Binder design against Cas2

The target was the bacterial CRISPR-associated endoribonuclease Cas2.

Target sequence: MYLLITYDVCTSSPSGAKRLRQVARICQNYGQRVQNSVFECLVEPAQFVSLQHQLLSVIDKELDSLRIYHLGNNYKRQIFCFGKVTSFEIEGELII

Starting minibinder sequence: GEPYAEILLEFELFDKDGKKLEFRQRLKLPESMPVEEAKKKIDAALERAKKALEKFKNGKLREKDAKEIEEDFLMIIGSFEVLKAQLNQ

Co-folded model of the target and the binder:
């Protein structure tokens, strides 16, 4: 399974710098950084569940945002958004 | 601690006979939603995902597509279970 992971950690908060490093470290175990807060990961289903669990244990749901996209084919779309994120609120359209 | 999550699932496949098989689900758990309501919504989403998996498995999919769909739905079900567990603390 090929994933695109993007995150926005509130670094002005008390633990923000630590959370940012922890999120990156978790993502690096499963893939490679392609931009400052963007990773491309290749995982099996059980690894995805573990990855999600680890990331959710680190982020602050009130301050941070996390988006996980399953990439790789045109006939399916799987998008997982957590935390304070406006994701697909554009009327009748999906944002990539 | 209030929940916020949004999960979009869209599947559009064609079986060996060219018949369209599809599934769409959007789970949205706003920050203001009570935890018990969020758990109920996750449980409903889990049941819909399990039914969709059975529908796809009973379809005449190519073997590669059938394997990918099963892997995808194992991931989706696991994701919902993790999310629900996080609400229980």

All structures here, and all reported gains, losses and neutral effects, were computational estimates rather than measurements.

The first variant changed the binder at E6→Q and I7→K, and binding was predicted to be impaired. In the template, here the starting design, both residues lay in the first strand: E6 made backbone hydrogen bonds with target C81 and touched F88, while I7 rested on target F80 and F82. The variant could not be placed reliably. A charged lysine beside two phenylalanines was a plausible cause, though neither change was tested alone.

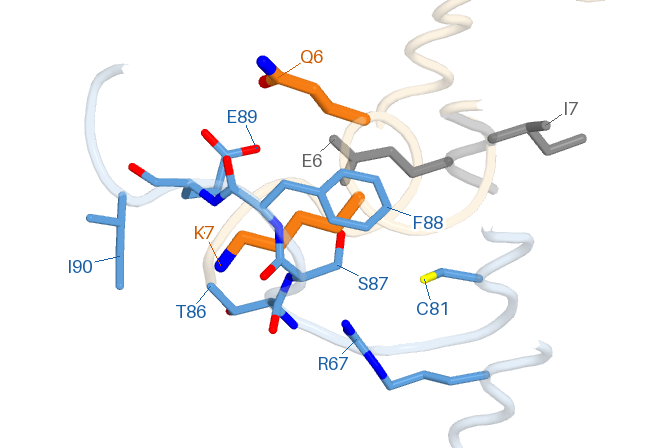
E6→Q and I7→K overlaid on the template's pose near target C81 and F88, with old side chains gray, new ones orange and target residues blue. Throughout, dashed lines are the polar contacts of just the one model drawn; only those that persist from model to model count as bonds in the text.

Relative to the template, E10→F with Q86→I seemed, in the model, to disfavor complex formation. E10, in the first strand, had formed a salt bridge with target R77, and Q86, in the second helix, had leaned on target L56. No dependable binding mode emerged. Phenylalanine could not keep the charge pair, which may have contributed.

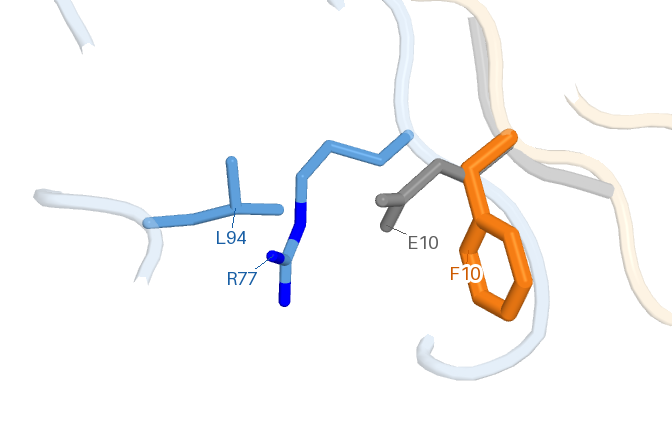
E10→F overlaid on the template's pose, with target R77 and L94.

Next to the template, the variant with K28→Y and M75→L was predicted to bind worse. K28, in the second strand, had made no lasting contact, whereas M75, in the second helix, had nestled among target M1, P45, F48 and F80. The variant's placement was uncertain. Branched leucine may have fitted this hydrophobic patch less well than the longer, flexible methionine.

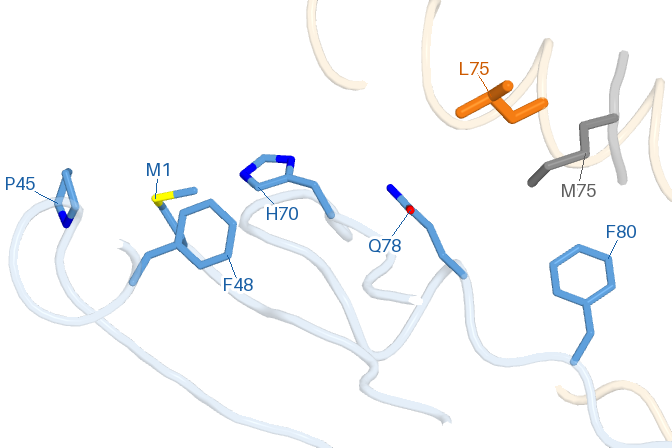
M75→L with target M1, P45, F48 and F80.

What A5→R and L8→Y produced was weaker predicted binding. Both sat in the first strand, A5 against target F82 and L8 against target I79, with which it also paired through the backbone. The model did not settle on a complex. Either larger side chain could have crowded the paired strands.

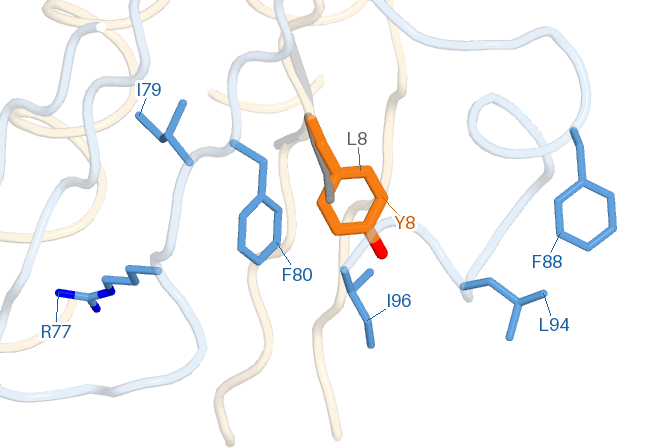
L8→Y with target R77, I79 and F88.

The I76→F variant probably bound worse, according to the prediction. I76, in the second helix, had only grazed target Q78 and F80, and with phenylalanine there was no trustworthy arrangement of the two chains. The rigid ring may have been too bulky for this site at the margin of the interface.

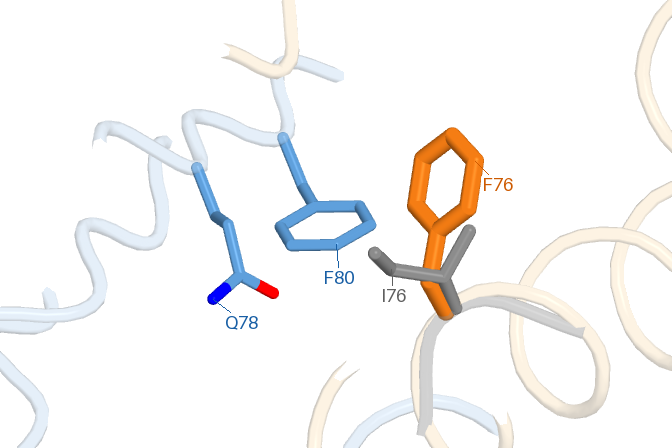
I76→F overlaid on the template's pose, with target Q78 and F80.

Modelled binding under M75→Q and V82→A was impaired. In the second helix, M75 had covered the hydrophobic patch around target F48, and V82 had lain against target Q52 and H53. The variant found no clear position on the target. One change added polarity and the other removed bulk, so both could have eroded the helix's nonpolar contact.

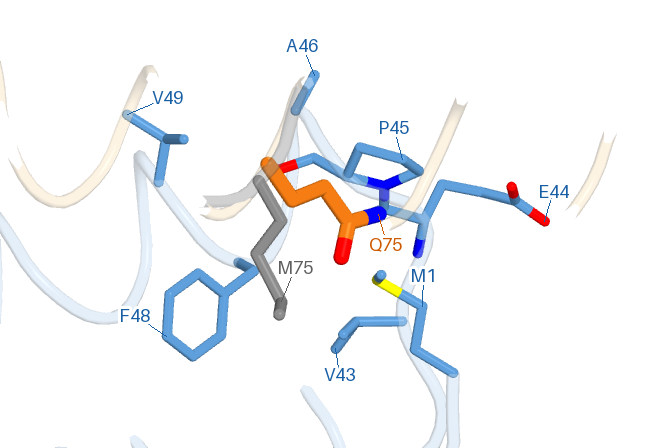
M75→Q overlaid on the template's pose, with target M1, P45 and F48.

K28→N with E71→F seemed to disfavor the predicted complex. K28 had no steady partner, while E71, in the second helix, had touched target P45 and sat close to the like-charged target E44. Phenylalanine removed that charge, yet the complex could not be modelled with confidence, leaving no new contacts to explain the loss.

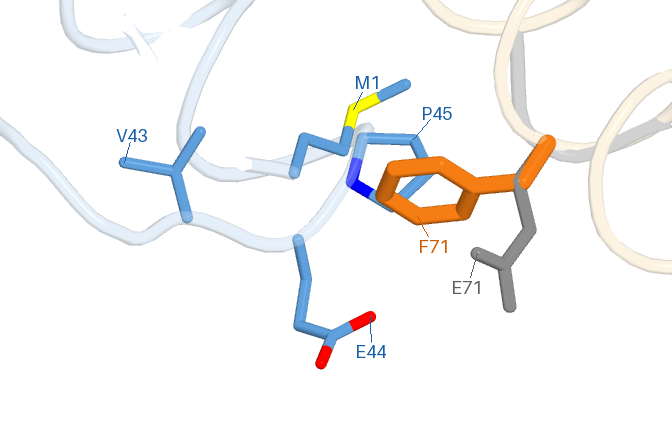
E71→F overlaid on the template's pose, with target E44 and P45.

Next to the template, the variant with E71→K and Q86→E was expected to bind better. K71 kept the contact with target P45 and replaced the repulsion from target E44 with a salt bridge. Further along the helix, Q86 had rested on target L56, and E86 formed a salt bridge with target K61. Charge complementarity probably helped, though the share of each change was unknown. This variant became the template.

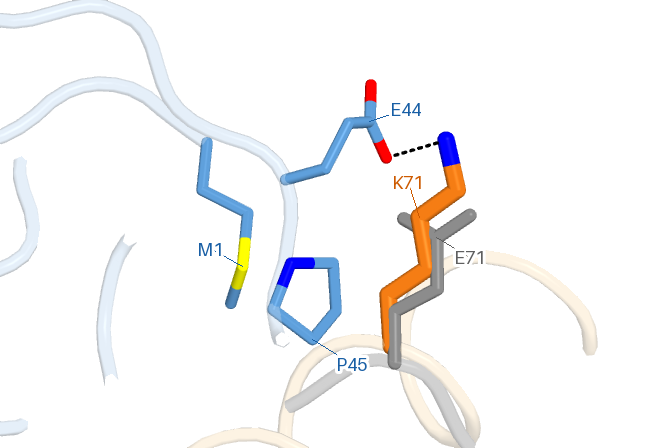
E71→K with target M1, E44 and P45.

What A5→N and K71→E produced was much weaker computed binding. A5 had lain on target F82, and K71 had touched target P45 and paired with E44. No reliable complex was obtained. The reversal put an acid back beside E44 while the strand gained a polar group near F82, and the two effects could not be separated.

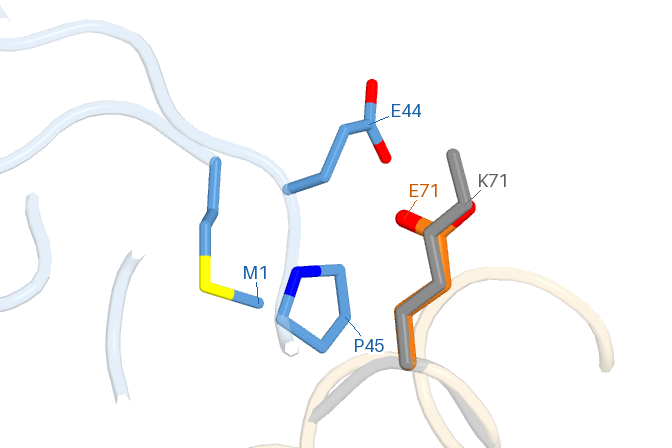
K71→E with target M1, E44 and P45.

The variant with A5→Q and R48→K probably bound far worse, going by the model. Binder R48, in the first helix, had no persistent target contact, and A5 had touched target F82. The variant's position was unresolved. Glutamine may have been too long for position 5, although an effect of R48→K on the binder's own fold was also possible.

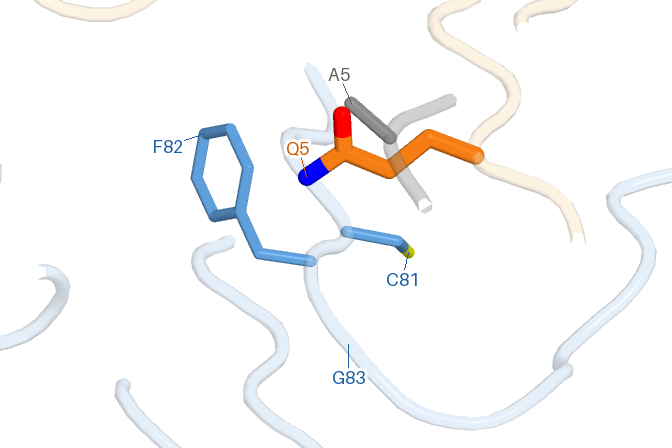
A5→Q overlaid on the template's pose, with target C81, F82 and G83.

Predicted binding under E31→L was preserved. E31, in a binder loop, had sat near target E62, and leucine lay against that residue without the like charge. The lack of a clear gain suggested that the repulsion had cost little, perhaps because it was exposed to water. The template was unchanged.

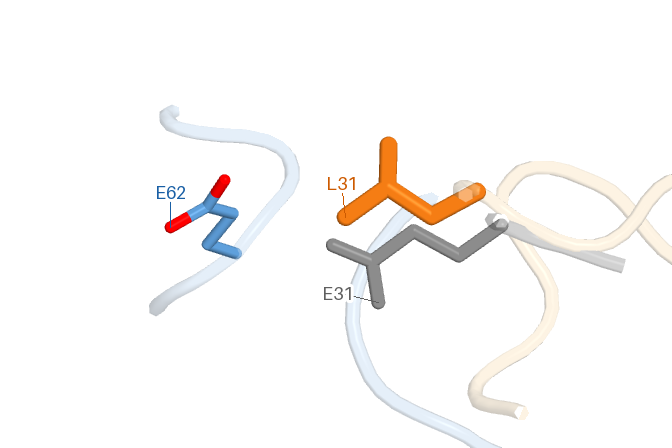
E31→L with target E62.

Relative to the template, F14→K with E31→L seemed to favor complex formation in the prediction. L31 again exchanged the repulsion from target E62 for a nonpolar contact, while position 14, in the first strand, had no steady partner before or after. Since E31→L alone had been neutral, the gain appeared to need F14→K, by itself or in combination, but the contacts did not show why. Both changes entered the template.

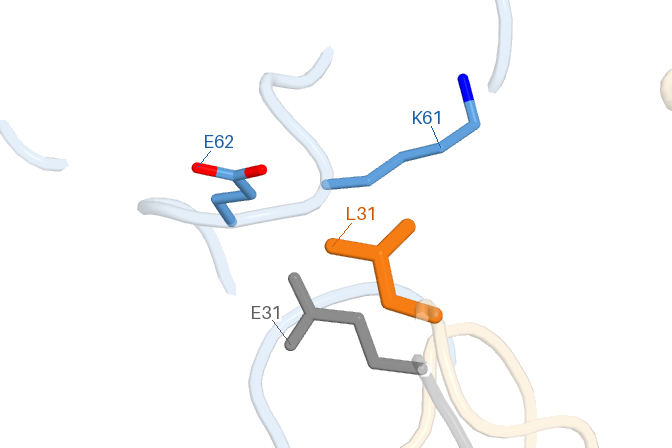
E31→L with target K61 and E62.

The variant with R26→Q and L83→Q was computed to bind worse than the template. R26, in the second strand, had formed a salt bridge with target E89, which glutamine lost. In the second helix, Q83 still touched target F82, but offered a polar amide where leucine had offered hydrocarbon. Binder M75 also lost touch with target P45. Either change could have been responsible.

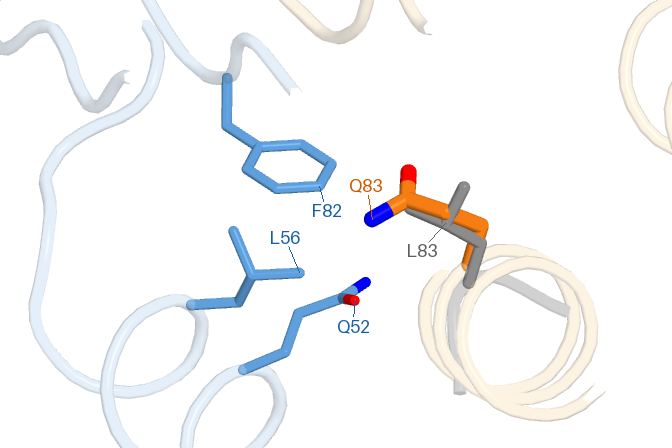
L83→Q with target Q52, L56 and F82.

What L8→E and E10→K produced was far weaker predicted binding. L8 had lain against target R77 and I79, E10 had formed a salt bridge with R77, and both had joined the backbone pairing. The variant had no credible docked arrangement. An acid beside nonpolar I79 and a lysine facing positive R77 were both likely mismatches.

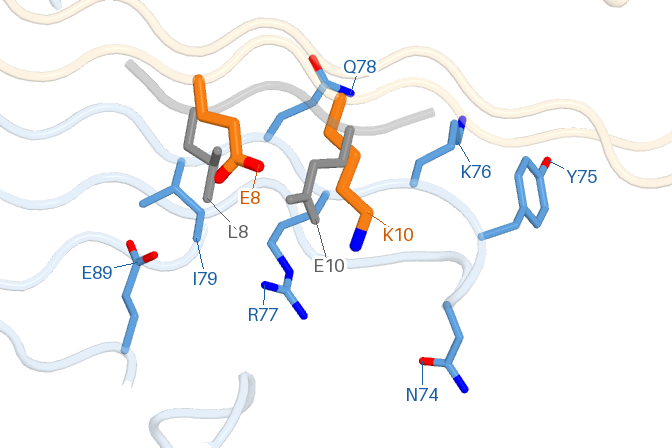
L8→E and E10→K overlaid on the template's pose, with target R77 and I79.

The variant with D72→S and I76→L probably bound better, by the model's estimate. In the second helix, D72 had made a salt bridge with target K76 and a hydrogen bond to Q78. S72 hydrogen-bonded to both, with an added backbone hydrogen bond to Q78. L76 only brushed Q78, whereas isoleucine had also brushed F80. Binder P3 gained contacts with target E62 and G83, as did binder L9 with target K76, while binder Y4, L8 and F11 lost theirs with target K61, I79 and Q78, respectively. The smaller serine may have let the helix settle differently, but neither change was isolated. Both were carried forward.

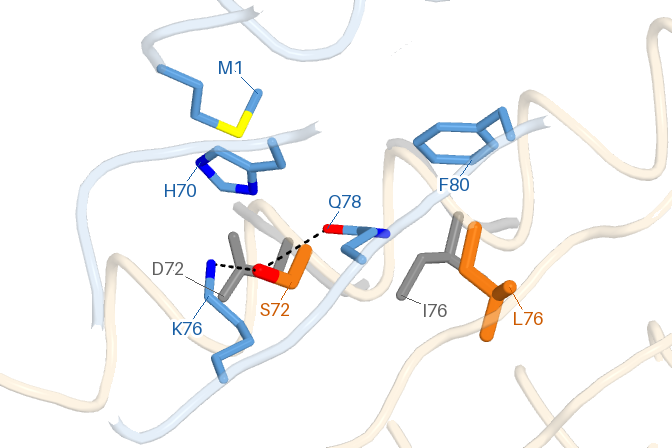
D72→S and I76→L with target K76, Q78 and F80.

Under K71→E alone, computed binding was preserved. Glutamate kept the contacts with target M1 and P45 but traded the salt bridge with E44 for a repulsion. Binder E6 and L8 picked up target F88, and S72 lay against target K76, while binder P3 and L31 lost loop contacts. The charge at 71 thus seemed to matter little on this template, which retained K71.

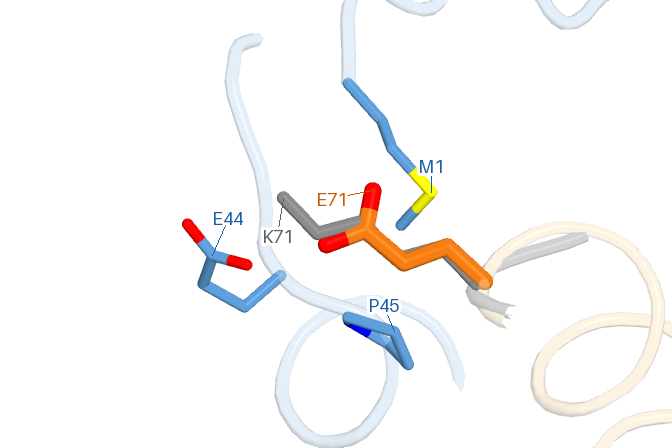
K71→E with target M1, E44 and P45.

Relative to the template, A5→N seemed to favor the modelled complex. Asparagine kept alanine's contact with target F82 and added a hydrogen bond to target K61. Binder L83 gained a contact with F82, and E86 lost one with target L56. The short amide apparently reached K61 without crowding the strand. The same change had fared badly alongside K71→E on an earlier template, so its effect probably depended on context. This variant became the template.

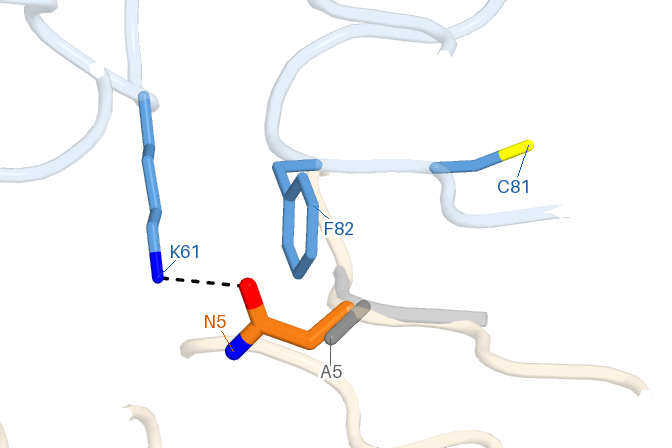
A5→N with target K61, C81 and F82.

Next to the template, the L76→S variant was predicted to bind worse. Serine turned a glancing contact with target Q78 into a hydrogen bond. In the first strand, L8 and F11 regained target I79 and Q78, but I7, L9 and F11 lost target F82, K76 and Y75, respectively. Taken with the earlier phenylalanine result, this suggested that a medium-sized aliphatic residue at 76 helped seat the helix against the strand.

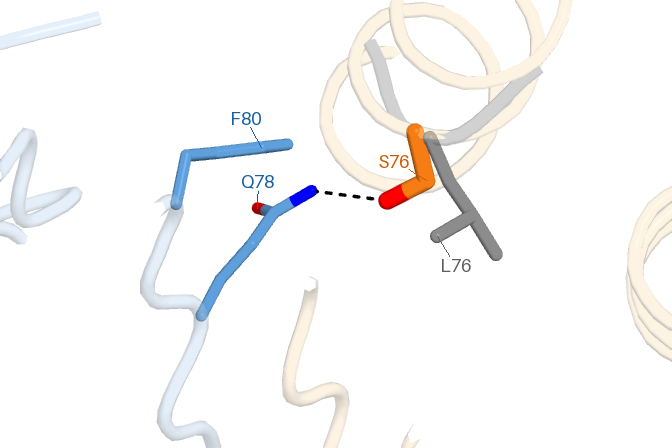
L76→S with target Q78 and F80.

What P3→D and E6→Q produced was weaker expected binding. P3, in the loop before the first strand, had touched target E62 and G83, whereas D3 moved to target K84 and hydrogen-bonded to the backbone of V85. Q6 kept the backbone pairing with target C81. Binder N5 and L31 gained contacts with G83, but Y4 lost its backbone pairing there, and both N5 and E86 lost their bonds to target K61. Those losses may have outweighed the gains, though neither change could be singled out.

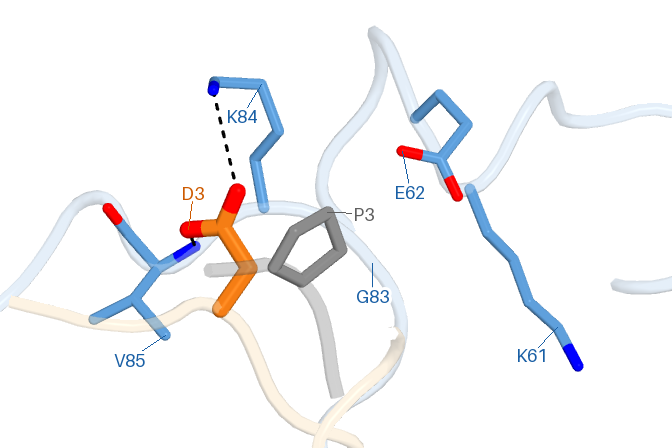
P3→D with target E62, G83, K84 and V85.

The best design overall was the template carrying A5→N, F14→K, E31→L, E71→K, D72→S, I76→L and Q86→E. It had a confidently modelled interface and was predicted to bind far better than the start.

Final sequence: GEPYNEILLEFELKDKDGKKLEFRQRLKLPLSMPVEEAKKKIDAALERAKKALEKFKNGKLREKDAKEIEKSFLMLIGSFEVLKAELNQ

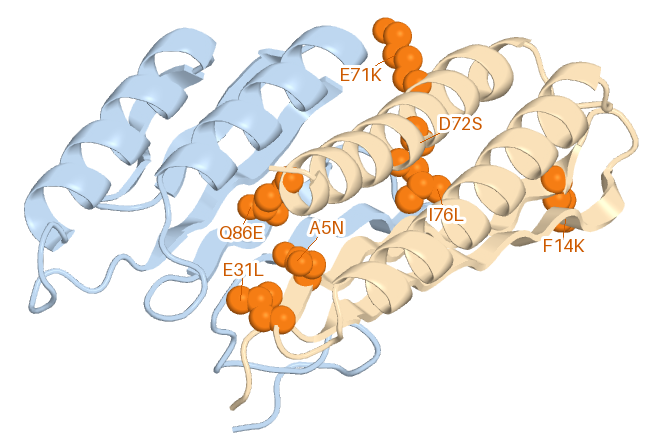
The whole final complex, with the target pale blue, the binder pale orange and the side chains that differ from the start as orange spheres.

The predictions favored a binder that paired a strand with the target and laid a helix alongside it. Binder positions 4, 6, 8, 10 and 12 made backbone hydrogen bonds along target G83 to Y75. The preferred strand had a hydrophobic I7 over target F80 and F82, leucine at 8, an acid at 10 facing target R77, and a short amide at 5 reaching target K61, with proline just ahead at 3. On the helix, the favored set was methionine at 75 for the patch around target F48, small polar residues at 72 and 79 for target K76, Q78 and Q52, aliphatic residues at 76, 82 and 83, and an acid at 86 for target K61. Lysine at 71 complemented target E44 but appeared dispensable on a later template.

The predictions argued against phenylalanine or serine at 76. More tentatively, since the evidence came from paired changes, they disfavored charged or polar residues on the hydrophobic contacts at 7, 8, 75 and 83, leucine at 75, long side chains at 5, and losing the acid opposite target R77.